# Reading a nanobody interface through its mutants

The target is an SHSP domain-containing protein from Pseudomonadota.

Target sequence: MSSRDLTMWMWAEACRLLEQAERRHRQFFRLGDLGGAQLAWEPPVDIFEDEGGILIVVALPGVPAERIEVSIDARTVVVRARRQIPFGARSVAIHRLEIPHGYFERRIQLPATQLELGARELIDGCLILSMRKVR

Starting nanobody, numbered sequentially along the chain: EVQLVESGGGVVQPGGSLRLSCAASGFSSFPSFMYWYRQAAGIERELIARIFGNFLTTYVDSVKGRFTISRDNSENTMYLQMNSLRAEDTGLYYCAALPDGSEPIGAEKYWGQGTLVTVSS

Predicted complex (target, then binder):
Amino acid sequence: MSSRDLTMWMWAEACRLLEQAERRHRQFFRLGDLGGAQLAWEPPVDIFEDEGGILIVVALPGVPAERIEVSIDARTVVVRARRQIPFGARSVAIHRLEIPHGYFERRIQLPATQLELGARELIDGCLILSMRKVR
Amino acid sequence: EVQLVESGGGVVQPGGSLRLSCAASGFSSFPSFMYWYRQAAGIERELIARIFGNFLTTYVDSVKGRFTISRDNSENTMYLQMNSLRAEDTGLYYCAALPDGSEPIGAEKYWGQGTLVTVSS
Repeated sequence: MSSRDLTMWMWAEACRLLEQAERRHRQFFRLGDLGGAQLAWEPPVDIFEDEGGILIVVALPGVPAERIEVSIDARTVVVRARRQIPFGARSVAIHRLEIPHGYFERRIQLPATQLELGARELIDGCLILSMRKVR
Repeated sequence: EVQLVESGGGVVQPGGSLRLSCAASGFSSFPSFMYWYRQAAGIERELIARIFGNFLTTYVDSVKGRFTISRDNSENTMYLQMNSLRAEDTGLYYCAALPDGSEPIGAEKYWGQGTLVTVSS
């Protein structure tokens, strides 16, 4: 193994370990795929289930409804959203910028039950979704 | 034809109780997202309670602890149990629903005709 190959392997391993640590630490942060995947924040979710259905709550602070997209892909609910920072043409000094902005994507794997997407509403910065169990 | 029909309104003394009902018909399935609003004379409708399926209920501060929203899926009916009623609770109470399959987010709600609650002073 050349010294160049060892260096590449060490960097790849460091990136892998960093990603593992970030998954344990925070739900809002996710490294992008080096292969050209879009860098996206992964919002936290709550999922509730009873006999009739599932309720999903997704944290999307400051995201307007028209920039939220919800779809089902097999048994996966995919939530995509976009938030821009709240200033326009003005010249401003940024002292801290910690609330996520840019793209949001969360893929939510559902139980094996056949499900249909129900109603949805945006309340207090949370997207609330219902899923109905198909008989 | 989609309908929401409120009932159970009436005249009650302060400190008394009433139970409102909202019967849903004409929907393909009983809506998961349902709401109670009220409107006092000269004031815009205000949301007072929400119920999302059997999972989540929320209330405005003025009714929290006194009002309880619930639903009976077998009867396609939502309820509002109102306890410790006050004169300021007087108004027209409306049921509202978002039918399942609503798109986009922010779709218009379906509304009932309202049921009158009067708390006599």

All structures and binding outcomes here are predictions from a modeled interface, not measurements.

## Position 33 in CDR1

If Phe33Pro is made in the starting binder, our first parent, binding is likely to be far poorer. Phe33 lies against target Leu55, Ala119, Arg120, Glu121, Ile128 and Ser130, whereas the mutant cannot be placed reliably on the target. Proline probably leaves this surface uncovered and may also distort the loop.

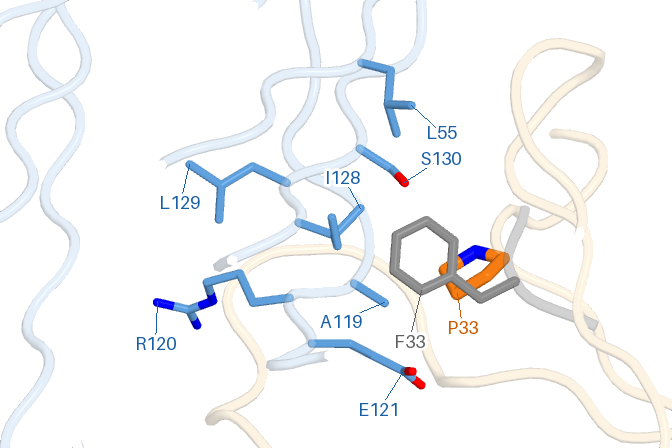
Phe33Pro, with the old side chain gray, the new one orange and target residues, including Leu55, Ala119 and Ile128, blue. Only one of the repeated predictions is pictured each time, with dashes for its possible hydrogen bonds; the text goes by what most predictions agree on, which may be fewer bonds.

The mutant Phe33Asp + Ile105Leu is predicted to be strongly affinity-reducing. Binder Ile105, in CDR3, normally meets target Ala65, Ile68, Arg120, Glu121 and Leu127, but this mutant yields no dependable complex. Replacing the ring with a negative charge beside target Glu121 is a plausible cause, although the two mutations cannot be separated.

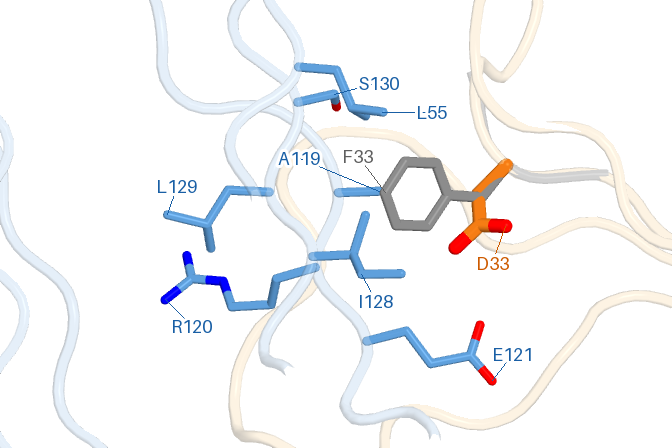
Phe33Asp laid onto the parent's pose, near target Leu55, Glu121 and Ile128.

Phe33Val is expected to weaken binding. Of the ring's target partners, valine retains only Ala119. Binder Arg50 gains a salt bridge to target Glu121, while binder Asn54 loses its hydrogen bond to target Asp50. Hydrophobicity alone seems insufficient at position 33: the side chain also needs reach.

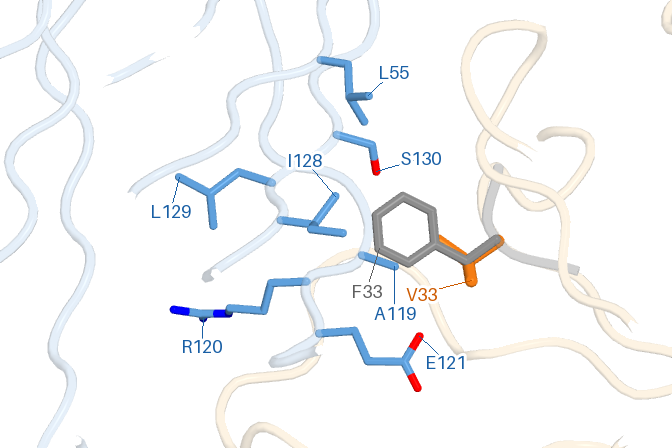
Phe33Val beside target Ala119, Glu121 and Ile128.

## The aromatic side chains of CDR2

Following Phe55Val, the binder is predicted to hold the target about as tightly as the parent does. Phe55 spans target Phe48, Glu49, Asp50, Gly53, Ile54 and Leu55, while valine keeps just Phe48 and Leu55. These hydrophobic partners may supply most of what the position contributes. A tie is not carried forward, so the parent stays.

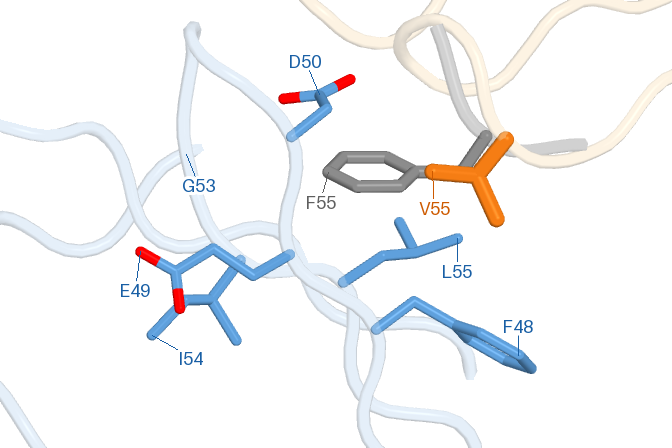
Phe55Val with target Phe48, Asp50 and Leu55.

Against the parent, the Phe52Ala mutant loses heavily on computed affinity. Phe52 rests on target Ile123 and Ile128; alanine reaches neither and touches target Leu55 instead. Binder Phe33 and Phe55 also shed contacts, suggesting that removing this bulk loosens the surrounding interface.

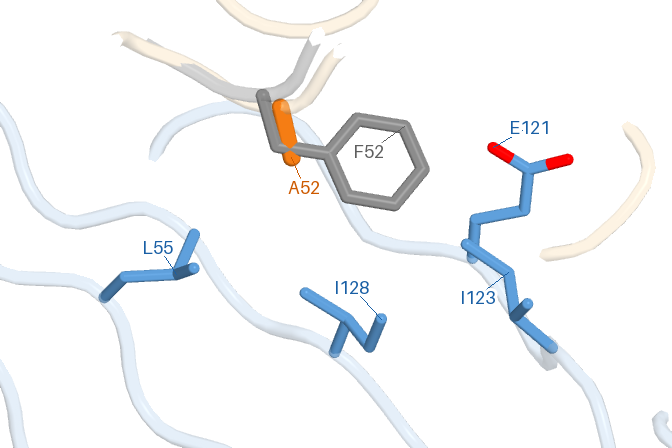
Phe52Ala facing target Leu55, Ile123 and Ile128.

Where Ser29Arg + Phe52Asp is made, predicted affinity falls steeply. In the parent, Ser29 of CDR1 hydrogen-bonds to target Arg132 and Phe52 covers target isoleucines, but no trustworthy arrangement emerges for the mutant. Arginine beside arginine, a carboxylate on a hydrophobic patch, or both could be responsible.

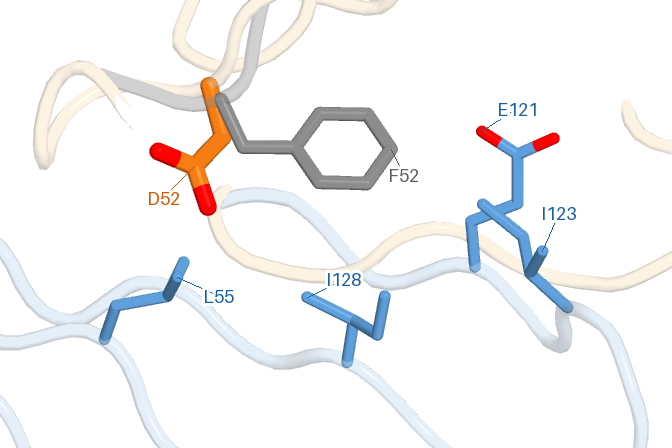
Phe52Asp laid onto the parent's pose, near target Glu121, Ile123 and Ile128.

## Position 32 in CDR1

If Ser32Asn is made, binding is likely to be comparable. Serine only grazes target Ser130, and asparagine brushes target Ser130 and Arg132. Elsewhere, binder Arg50 gains a salt bridge to target Glu121 as binder Phe52 leaves target Ile123. Neither polar side chain seems engaged enough for the exchange to matter.

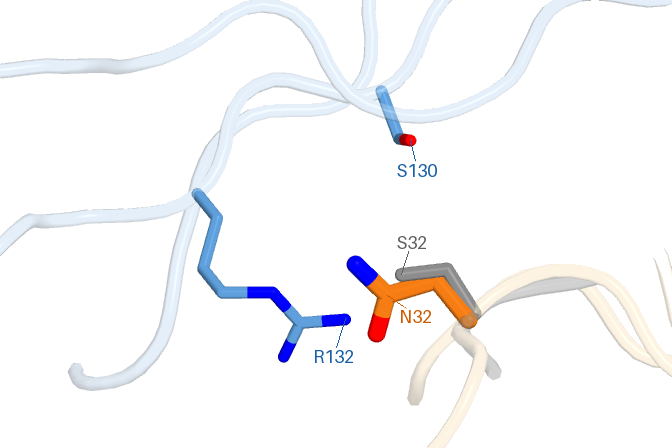
Ser32Asn near target Ser130 and Arg132.

## CDR2 against the target's strands

The mutant Phe55Ile + Glu108Asp is classed as affinity-enhancing in the prediction and becomes the parent. Ile55 keeps target Phe48, Asp50 and Leu55 while releasing Glu49, Gly53 and Ile54, and binder Asn54 now bonds to target Asp50 through its backbone. Binder residue 108, in CDR3, has no lasting target contact before or after. Isoleucine's fit is a tempting explanation, but neither mutation is tested alone.

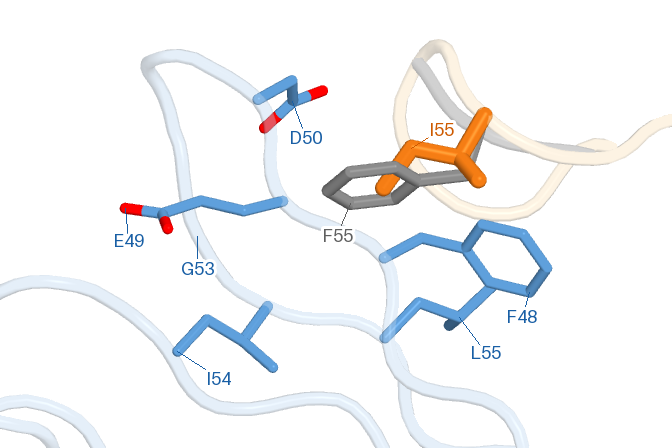
Phe55Ile against target Phe48, Asp50 and Leu55.

Phe52Arg + Gly53Asn is expected to leave binding about as it is. Arg52 gives up target Ile123 but retains Leu55 and Ile128 and forms a salt bridge with target Glu121. Binder Gly53 only skims target Asp50, and Asn53 skims a wider patch. Arginine's long chain and charge may substitute for the ring, though the asparagine could be masking a cost.

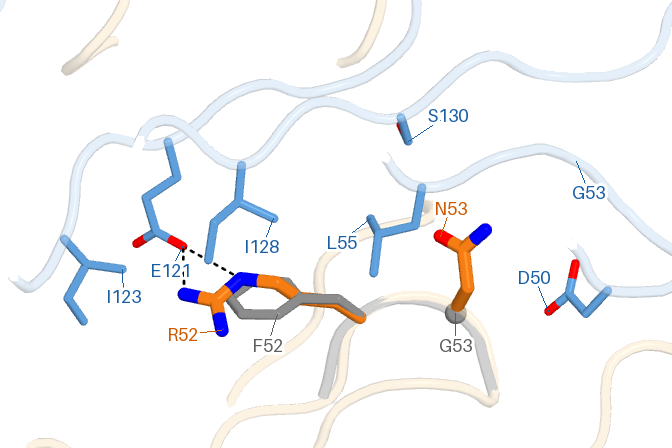
Phe52Arg + Gly53Asn among target Asp50, Leu55, Glu121 and Ile128.

## CDR1 and CDR3 along the target's Ala119 strand

Following Phe33His, modeled binding is about as tight as the parent's. The binder shifts on the target, and histidine keeps target Ala119, Glu121 and Ile128, loses Leu55, Arg120 and Leu129, and hydrogen-bonds to Glu121 and Ser130. A polar ring can apparently make up in hydrogen bonding what it loses in packing.

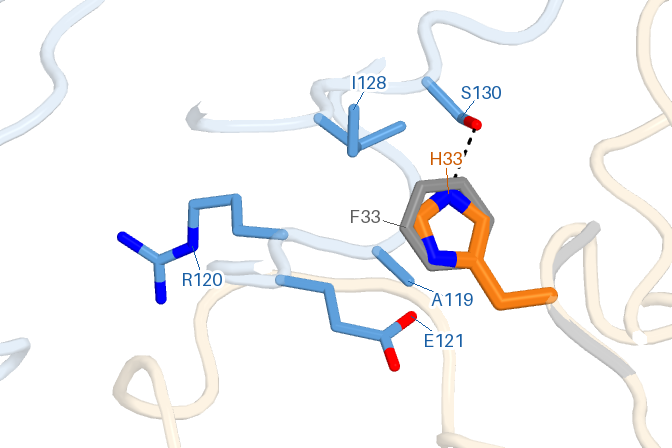
Phe33His, with the parent laid onto the new pose, near target Glu121, Ile128 and Ser130.

Against the parent, the Gly101Ile mutant ties on predicted affinity. This CDR3 glycine shares a main-chain hydrogen bond with target Gly118, whereas isoleucine makes only glancing contact around it. Binder Asp100 also loses its salt bridge to target Arg132. The contacts do not explain why these losses cost so little.

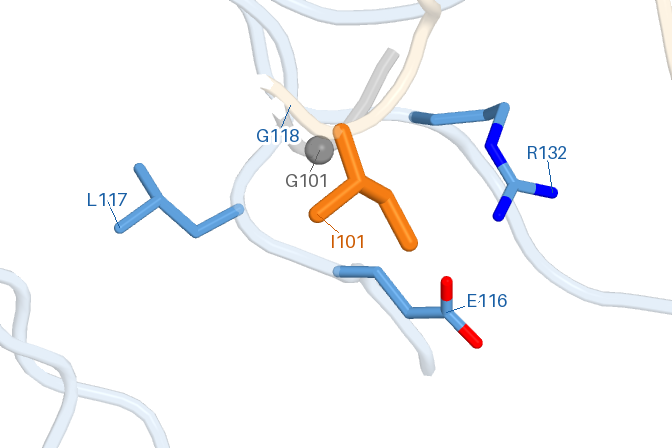
Gly101Ile near target Glu116, Leu117, Gly118 and Arg132.

Where Phe33Val is made in the present parent, computed affinity drops again. The ring's broad footprint shrinks to target Ala119, and a new hydrogen bond from binder Ser32 to that residue's backbone does not rescue it. The same result in two backgrounds, with histidine tolerated, suggests that this site prefers a flat ring.

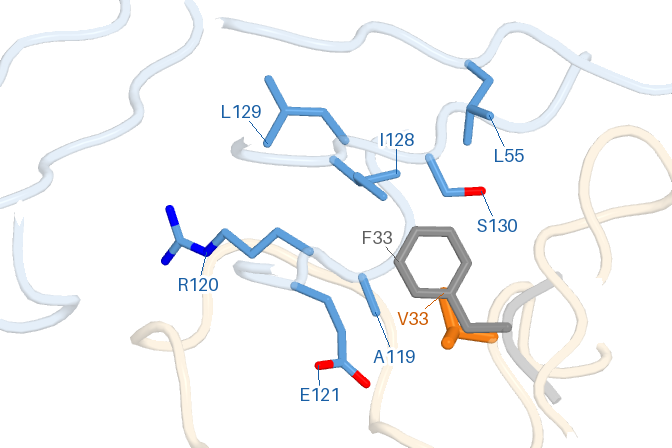
Phe33Val with target Leu55, Ala119, Ile128 and Ser130.

If Gly101Ser is made, binding is likely to be similar. The glycine's backbone bond to target Gly118 gives way to faint contact with target Leu117, Gly118 and Ala119. Binder Glu103 trades its salt bridge to target Arg120 for a backbone hydrogen bond. Position 101 appears to accept small polar and larger hydrophobic side chains alike.

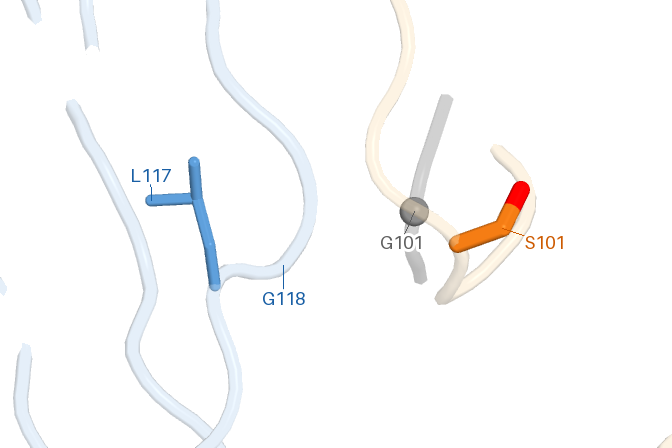
Gly101Ser beside target Leu117 and Gly118.

The mutant Ser102Gln is predicted to be affinity-neutral. Serine lightly touches target Gly118 and Arg120, and glutamine only the latter. Target Arg120 loses its salt bridge with binder Glu103 but gains a hydrogen bond to the backbone of binder Gly101, so the rearrangements may roughly cancel.

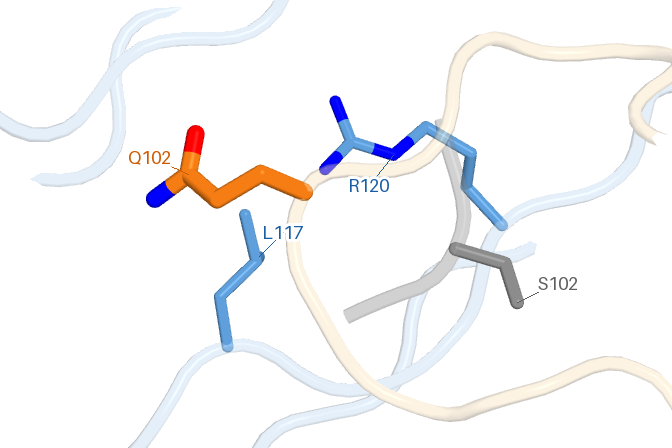
Ser102Gln, with the parent laid onto the new pose, near target Leu117 and Arg120.

## The CDR2 and CDR3 loops

Ile55Tyr is expected to weaken binding. Tyrosine adds contact with target Glu49 and Ile54 and hydrogen-bonds to target Asp50 and the backbone of target Gly53, yet it loses target Phe48. Phenylalanine, valine and isoleucine all reach that ring. The hydrophobic contact may be worth more than the new hydrogen bonds, which must compete with water.

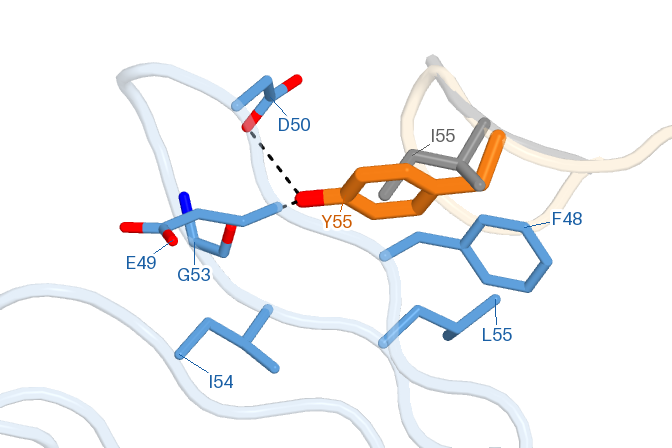
Ile55Tyr among target Phe48, Asp50, Gly53 and Leu55.

Following Pro104Lys, the binder is predicted to grip the target more tightly, and this mutant becomes the parent. The CDR3 proline has no persistent target contact, and lysine scarcely reaches target Arg120, so direct contact does not explain the gain. Binder Ser32 gains a hydrogen bond to target Ser130, binder Leu98 meets target Glu121, and binder Glu103 exchanges its salt bridge to target Arg120 for a backbone bond. Neutral mutants show such changes too, so a benefit from freeing the loop of proline is only a possibility.

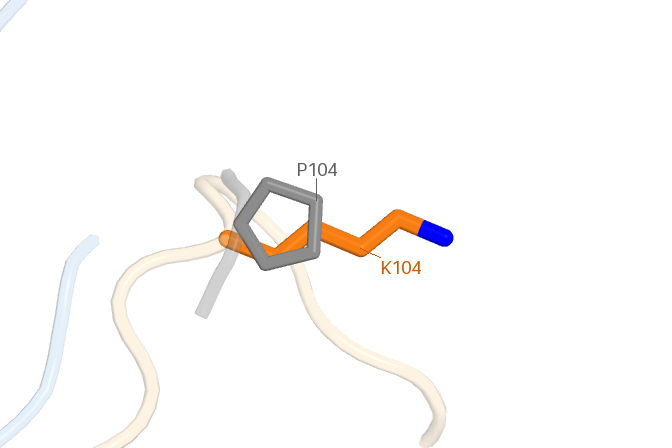
Pro104Lys, with no target residue close enough to be drawn.

Against this parent, the Gly53Leu mutant wins on predicted affinity and is kept. The binder's glycine makes no stable contact, whereas leucine settles against target Gly53, Ile54 and Leu55. Binder Asn54 also recovers a backbone hydrogen bond to target Asp50 that was lost with Pro104Lys. Leucine probably covers surface left open by glycine; asparagine, tried alongside Phe52Arg, only skims it.

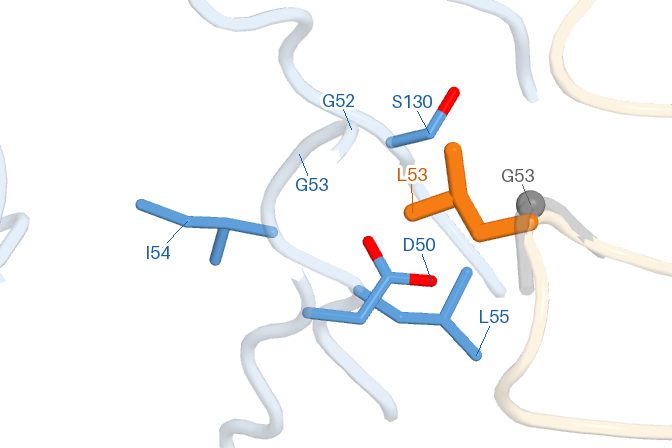
Gly53Leu in the binder, beside target Asp50, Gly53, Ile54 and Leu55.

## The whole interface

The best design of the series carries Gly53Leu + Phe55Ile + Pro104Lys + Glu108Asp. Its interface is modeled with confidence, and it is predicted to bind far better than the starting nanobody.

Final sequence: EVQLVESGGGVVQPGGSLRLSCAASGFSSFPSFMYWYRQAAGIERELIARIFLNILTTYVDSVKGRFTISRDNSENTMYLQMNSLRAEDTGLYYCAALPDGSEKIGADKYWGQGTLVTVSS

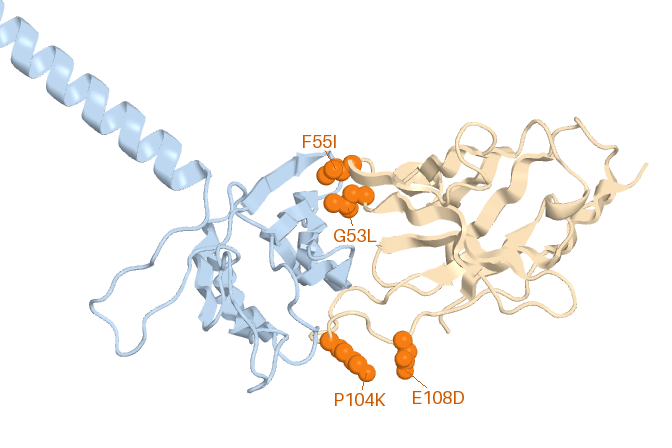
The final complex, with the target pale blue, the binder pale orange and side chains that differ from the start as orange spheres.

The predictions favor a binder that covers the target's strands around Phe48, Leu55, Ile123 and Ile128. Binder position 33 does best with a ring, phenylalanine or histidine. Position 52 calls for a side chain long enough to reach target Ile128: phenylalanine, or arginine when accompanied by Asn53. Leucine suits position 53, and position 55 favors a hydrophobic side chain touching target Phe48, isoleucine in the best design. Lysine is preferred to proline at 104 for uncertain reasons, while 32, 101 and 102 tolerate the substitutions tried.

Around this core, the model pairs binder Ser29 and Asp100 with target Arg132, binder Tyr35 with target Glu121, and binder Ile105 with target Ala65, Ile68 and Leu127, although none of these binder residues is mutated alone. The predictions argue against proline or valine at 33, alanine at 52 and tyrosine at 55. Aspartate at 33 or 52 also looks unfavorable, though that evidence comes only from double mutants.